Engineer: The target is tail fiber assembly protein: MNYFEATQSAYTRTPVRLPEWGDGKYVFWGTLNVPVVTTDESGVESESYEEYSGLCLSDGGGVSPYIATEEESISSDWSVI

The starting antibody Fv, numbered sequentially along each chain, is: VH: QVQLQESGPGLVKPSETLSLTCTVSGFLSYTDLYHWVRQAPGKGLEWLGVIWDDGDTGYNTPFTSRLTISVDTSKNQFSLKLSSVTAADTAVYYCARDREFQGLHWGQGTLVTVSS VL: EIVLTQSPDFQSVTPKEKVTITCRASQSIEIFRHWYQQKPDQSPKLLIKHVSQLVSGIPSRFSGSGSGTDFTLTINSLEAEDAATYYCQQYNQYTSTFGQGTKLEIK

Folding the sequences together gives this model.
Amino acid sequence: MNYFEATQSAYTRTPVRLPEWGDGKYVFWGTLNVPVVTTDESGVESESYEEYSGLCLSDGGGVSPYIATEEESISSDWSVI
Amino acid sequence: QVQLQESGPGLVKPSETLSLTCTVSGFLSYTDLYHWVRQAPGKGLEWLGVIWDDGDTGYNTPFTSRLTISVDTSKNQFSLKLSSVTAADTAVYYCARDREFQGLHWGQGTLVTVSS
Amino acid sequence: EIVLTQSPDFQSVTPKEKVTITCRASQSIEIFRHWYQQKPDQSPKLLIKHVSQLVSGIPSRFSGSGSGTDFTLTINSLEAEDAATYYCQQYNQYTSTFGQGTKLEIK
Repeated sequence: MNYFEATQSAYTRTPVRLPEWGDGKYVFWGTLNVPVVTTDESGVESESYEEYSGLCLSDGGGVSPYIATEEESISSDWSVI
Repeated sequence: QVQLQESGPGLVKPSETLSLTCTVSGFLSYTDLYHWVRQAPGKGLEWLGVIWDDGDTGYNTPFTSRLTISVDTSKNQFSLKLSSVTAADTAVYYCARDREFQGLHWGQGTLVTVSS
Repeated sequence: EIVLTQSPDFQSVTPKEKVTITCRASQSIEIFRHWYQQKPDQSPKLLIKHVSQLVSGIPSRFSGSGSGTDFTLTINSLEAEDAATYYCQQYNQYTSTFGQGTKLEIK
């Protein structure tokens, strides 16, 4: 399936992956608390957390927002797990 | 850290309905999948069914006529009803959460005995 | 329906031995596969997720591998505290099955 089809599958609760990915690496639709660093006009940094809902990547036990590389976004080799 | 707590009667009479509630601490997620699993004394784990936070379900085939799993998101609760019970339904009943397809984290379990 | 068959059902083992438990699926699996440990009067505990990924806090003597319809749990240099019953699981978003369990005892 292509990338668009893969994102639809993830949204409907069926995770997706590329064939070159090992076990436990997959894309799913989820919710995360993501750190956000802001810098004020004086150059002072602060850290807070924002809720992210969207494509997530599980990779070796870690979970993060998923942003496809160009190669991944044009692949037709996506499959359901 | 999430905590799952099963509650309900420990004794149920034959032919009646077994009813259990699982209370979940913390927030519910779109990718949370809640399982019910039981274990008869001295036996292995037997999967009963699953529910999503929107009430979408999957049941183990032998139980499809007797089992209802439901959710009340306002109370963070998932319920199990098993009708027409017999002594064969005596078991420890577990609820368990799978977040993000990372495997199950289990409640303490509750023993339900089916006896006259 | 996918049936998981574990081998062996039971094994009496000596400390520091290597133990291998095999889980065989009745058909090819492209879905989630995990291993659990259960000690007497306790809830199961997740050991290995996604065939081979060790869960945080689990000793490194535990490992998993698999290909095709088979996946295995290995305990290198068994310790007395590893006496327990071990279960494999497979599932997708709507269905799950467990293996029948493997009981390990210490000689």

Analyst: All structures and binding outcomes here are computed, not measured.

Engineer: The first trial puts leucine in place of heavy-chain Glu100 and histidine in place of light-chain Lys49. Does it gain or lose affinity?

Analyst: Glu100 contacts target Tyr26, Phe28 and Val63; framework Lys49 grazes target Gly61. The variant loses predicted affinity. Its placement is uncertain, leaving the cause open.

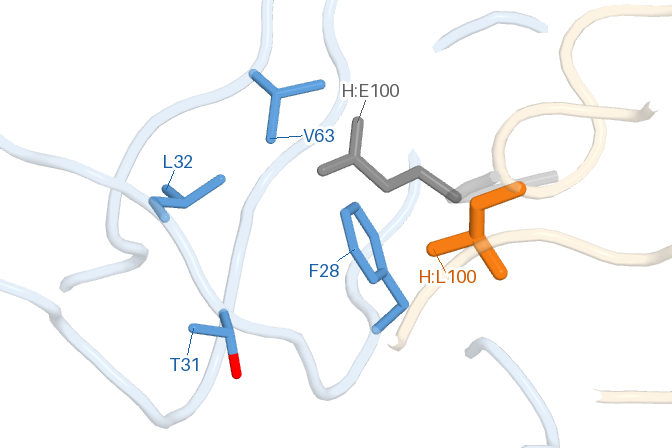
Leucine in place of heavy-chain Glu100 near target Phe28 and Val63, with old side chain gray, new orange and target blue. Each close-up shows one of several predicted models, with close polar atoms joined by dashes; a bond that most other predictions lack is treated as absent in the text.

Engineer: Consider phenylalanine and serine in place of heavy-chain Tyr30 and Phe101, with valine in place of light-chain Phe32. Is binding raised, lowered or preserved?

Analyst: Tyr30 contacts target Tyr11, Arg13 and Trp29; both original phenylalanines cover target Pro15 and Tyr26. Predicted binding is lowered. No reliable complex emerges, but losing those two rings plausibly hurts.

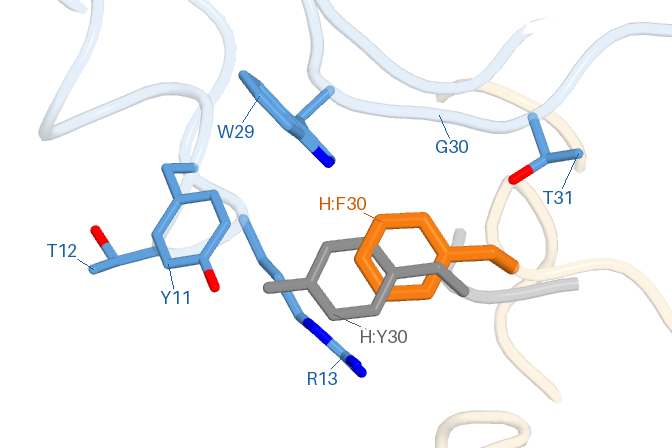
Phenylalanine in place of heavy-chain Tyr30, near target Tyr11, Arg13 and Trp29.

Engineer: Are glycine and leucine in place of heavy-chain Asp56 and Phe101 an improvement?

Analyst: Asp56 brushes target Arg13, while Phe101 lies against Pro15 and Tyr26. This is a predicted step backward. The geometry is unresolved, though leucine may cover that patch less well than a ring.

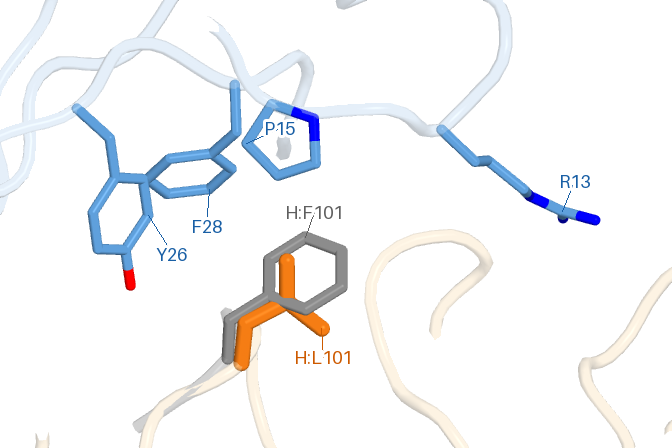
Leucine in place of heavy-chain Phe101, overlaid on the earlier pose near target Pro15 and Tyr26.

Engineer: Would glutamate and tryptophan in place of light-chain Ile31 and Tyr94 bind better or worse?

Analyst: Ile31 skims target Ile81; Tyr94 has no lasting contact. Predicted binding is better, making this the template for further substitutions. Glu31 only grazes target Asp23 and Ile81, and Trp94 finds no consistent partner, so contacts don't explain the gain.

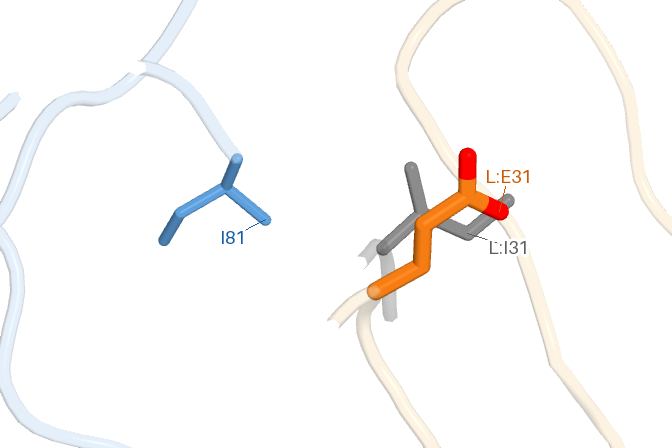
Glutamate in place of light-chain Ile31, near target Ile81.

Engineer: Take leucine in place of heavy-chain Thr31, with phenylalanine and isoleucine in place of light-chain Glu31 and Val51. Is affinity gained or lost?

Analyst: Thr31 rests against target Phe28 and Gly30; Val51 meets target Asp23, which Glu31 grazes. Predicted affinity is lost. Without a dependable structure, crowding by larger side chains is only a guess.

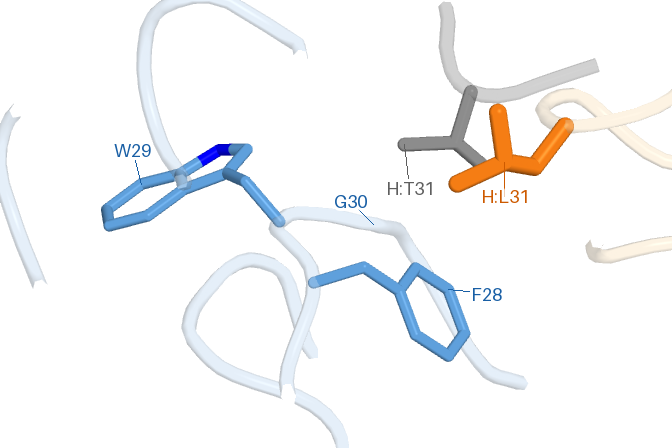
Leucine in place of heavy-chain Thr31, near target Phe28 and Gly30.

Engineer: Consider glycine in place of light-chain Arg33. What happens to binding?

Analyst: Arg33, in CDR-L1, forms a salt bridge with target Asp23. Predicted binding falls. Glycine makes no stable contact and the antibody sits differently, suggesting that the charge pair helps orient it.

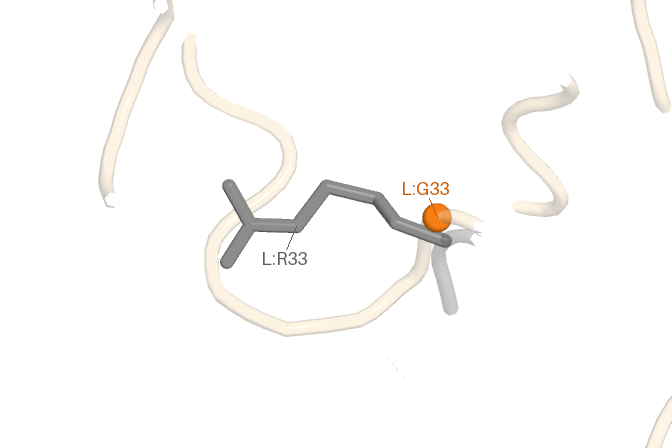
Glycine in place of light-chain Arg33, with the old binder overlaid on the new pose.

Engineer: Do glutamate and leucine in place of heavy-chain Tyr30 and Trp52 improve on the template?

Analyst: Both original rings lean on target Arg13, and Tyr30 also contacts Tyr11 and Trp29. The prediction is a large step backward. No trustworthy arrangement emerges, and neither substitution can be blamed alone.

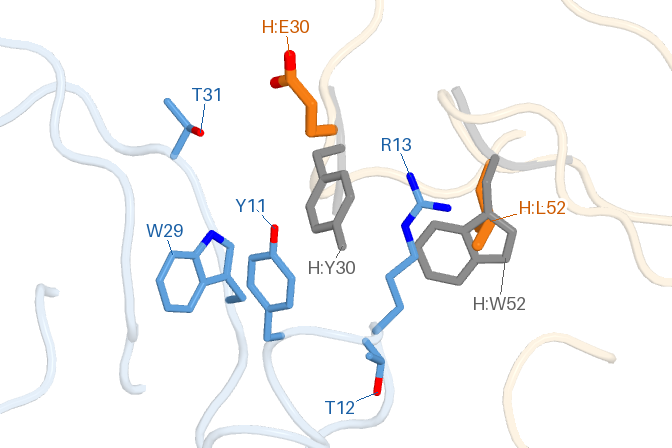
Glutamate and leucine in place of heavy-chain Tyr30 and Trp52, overlaid on the earlier pose near target Arg13 and Trp29.

Engineer: Would threonine, asparagine and tyrosine in place of heavy-chain Tyr30, Thr31 and Phe101 bind better or worse?

Analyst: On the target, Tyr30 touches Tyr11, Arg13 and Trp29; Thr31 touches Phe28 and Gly30; Phe101 touches Pro15 and Tyr26. Predicted binding is far better, and all three enter the template. Thr30 makes little contact, Asn31 keeps target Phe28 and hydrogen-bonds to the backbone of target Thr31, and Tyr101 retains the ring packing. The new bond may help, but no substitution is isolated.

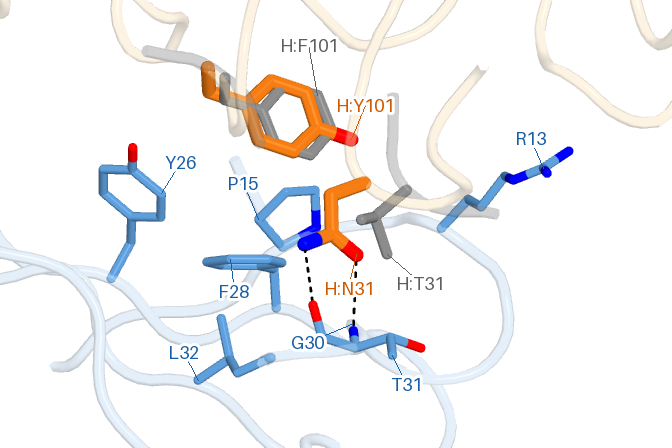
Tyrosine and asparagine in place of heavy-chain Phe101 and Thr31, near target Pro15, Tyr26, Phe28 and Thr31.

Engineer: With histidine and tyrosine in place of heavy-chain Asn31 and Glu100, is affinity gained or lost?

Analyst: Both originals touch target Phe28, and Asn31 supplies that backbone bond. Predicted affinity drops sharply. His31 shifts to target Arg13 and Trp29, while Tyr100 takes over the bond to target Thr31. Perhaps the bulkier pair disturbs how the loops fit.

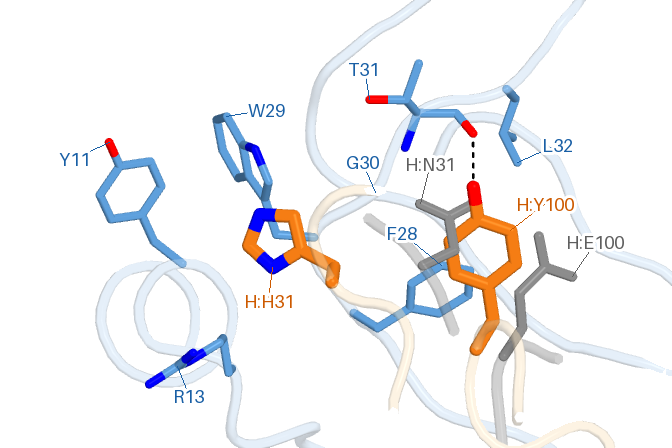
Tyrosine and histidine in place of heavy-chain Glu100 and Asn31, near target Phe28, Trp29 and Thr31.

Engineer: Consider serine in place of heavy-chain Asp54 and aspartate in place of light-chain Glu31. Is binding raised, lowered or preserved?

Analyst: Asp54 pairs with target Arg13; Glu31 has only marginal contacts. Predicted binding is greatly lowered. The placement is unreliable, but serine cannot form that salt bridge, a plausible cost.

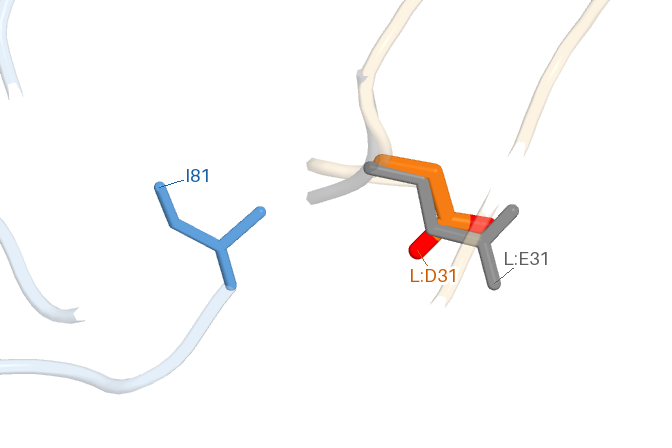
Aspartate in place of light-chain Glu31, overlaid on the earlier pose near target Ile81.

Engineer: Is asparagine in place of light-chain Arg33 an improvement?

Analyst: Arg33 still pairs with target Asp23. This is a large predicted step backward, with no settled geometry. As with glycine, the missing charge and reach probably matter.

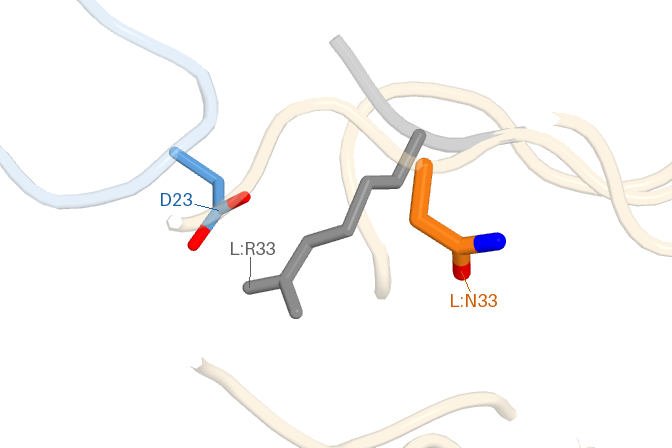
Asparagine in place of light-chain Arg33, overlaid on the earlier pose near target Asp23.

Engineer: Would glycine in place of light-chain Glu31 bind better or worse?

Analyst: Glu31 hardly reaches target Asp23 and Ile81. Predicted binding is better, and this becomes the template. Gly31's backbone hydrogen-bonds to target Arg17, and light-chain Gln93 gains a backbone bond with target Ile81, although some polar contacts disappear elsewhere. Glycine's flexibility may let CDR-L1 settle closer.

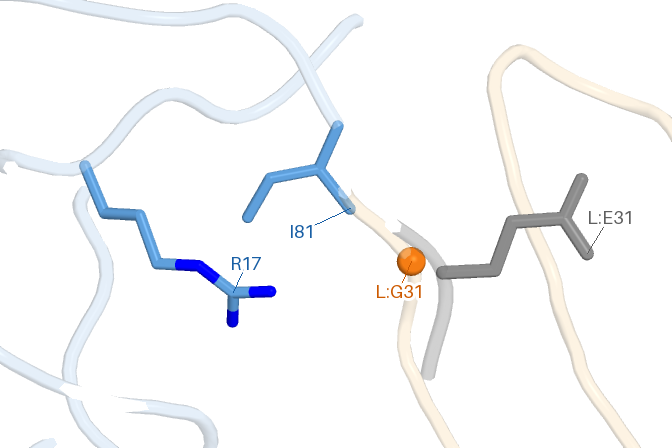
Glycine in place of light-chain Glu31, near target Arg17 and Ile81.

Engineer: Does phenylalanine in place of light-chain Glu30 gain or lose affinity?

Analyst: Glu30 forms a salt bridge with target Arg17 and touches Ser79. Predicted affinity is about unchanged, so the template stays. Phe30 holds Arg17 through its backbone, possibly offsetting the lost bridge.

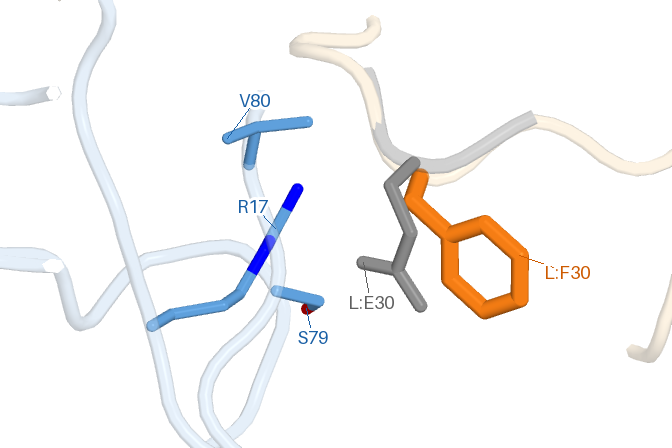
Phenylalanine in place of light-chain Glu30, near target Arg17 and Ser79.

Engineer: Consider arginine in place of heavy-chain Tyr101, with methionine and glutamine in place of light-chain Phe32 and Trp94. How does binding respond?

Analyst: Tyr101 and Phe32 share target Pro15 and Tyr26; Trp94 now engages target Arg13. Predicted binding falls steeply. Arg101 and Met32 still reach their patch, but Gln94 makes only glancing contacts, and heavy-chain positions 31 and 101 lose target Phe28. Flexible chains may fit less snugly than rings.

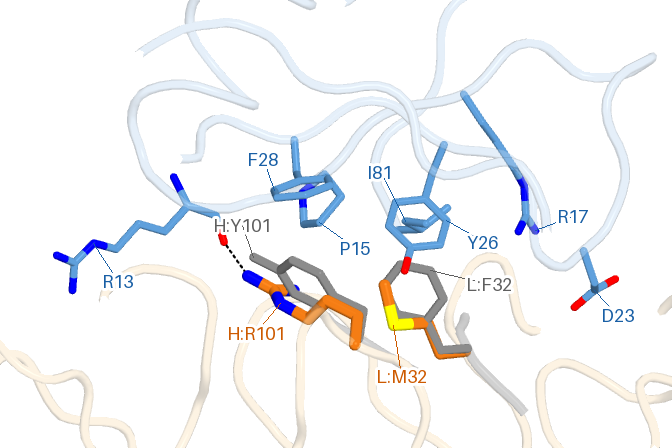
Arginine in place of heavy-chain Tyr101 and methionine in place of light-chain Phe32, near target Pro15 and Tyr26.

Engineer: Is aspartate in place of heavy-chain Trp52 an improvement?

Analyst: Trp52, in CDR-H2, lies against target Arg13. The variant is predicted to be on par, so tryptophan stays. Asp52 forms a salt bridge with Arg13, apparently trading packing for comparable charge attraction.

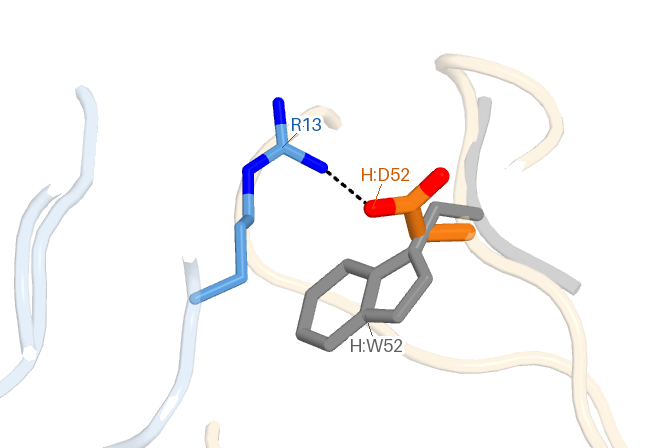
Aspartate in place of heavy-chain Trp52, near target Arg13.

Engineer: Would tyrosine in place of light-chain Phe32 bind better or worse?

Analyst: Phe32 nestles among target Pro15, Tyr26 and Ile81. Predicted binding is far worse. Tyr32 loses Pro15, and neighboring light-chain Gly31 loses its bond to target Arg17. The added hydroxyl probably fits this largely nonpolar spot poorly.

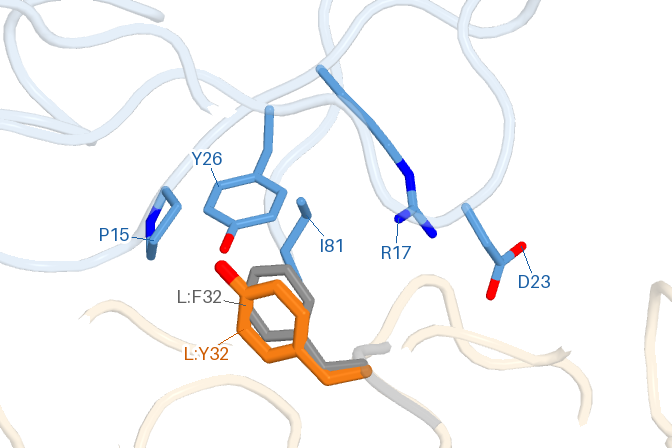
Tyrosine in place of light-chain Phe32, near target Pro15, Tyr26 and Ile81.

Engineer: Which design ranks highest overall?

Analyst: The template carrying heavy-chain Thr30, Asn31 and Tyr101 with light-chain Gly31 and Trp94. Its interface is confidently modelled, and it is predicted to bind far better than the start: VH: QVQLQESGPGLVKPSETLSLTCTVSGFLSTNDLYHWVRQAPGKGLEWLGVIWDDGDTGYNTPFTSRLTISVDTSKNQFSLKLSSVTAADTAVYYCARDREYQGLHWGQGTLVTVSS VL: EIVLTQSPDFQSVTPKEKVTITCRASQSIEGFRHWYQQKPDQSPKLLIKHVSQLVSGIPSRFSGSGSGTDFTLTINSLEAEDAATYYCQQYNQWTSTFGQGTKLEIK

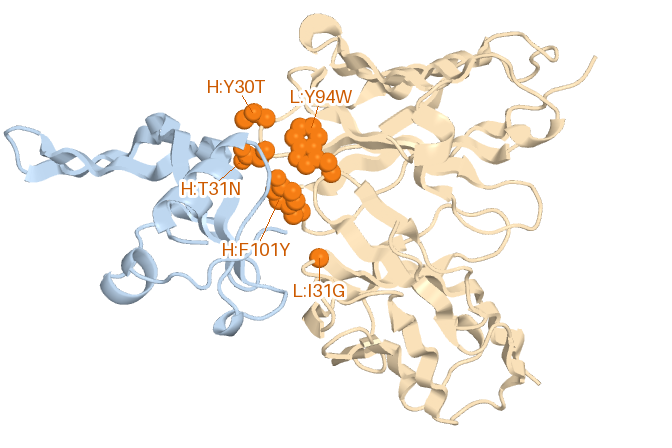
The final complex, with target pale blue, binder pale orange and side chains that differ from the start as orange spheres.

Engineer: What does this target want from a binder?

Analyst: The predictions favor aromatic rings over target Pro15 and Tyr26: tyrosine at heavy-chain 101, and specifically phenylalanine at light-chain 32. They also favor complementary charges, with light-chain Arg33 facing target Asp23 and heavy-chain Asp53 and Asp54 facing target Arg13. That arginine accepts either tryptophan or aspartate at heavy-chain 52 and also meets light-chain Trp94.

Glycine is favored at light-chain 31, near target Arg17, while light-chain 30 appears more tolerant. Heavy-chain Asn31 and Glu100 suit the surface around target Phe28, though neither is tested alone.

The clearest things to avoid are removing the charge at light-chain 33 and adding a hydroxyl at light-chain 32. Combined substitutions also argue, less directly, against nonaromatic residues at heavy-chain 101, bulky ones at heavy-chain 31 and 100, and neutralizing heavy-chain Asp54.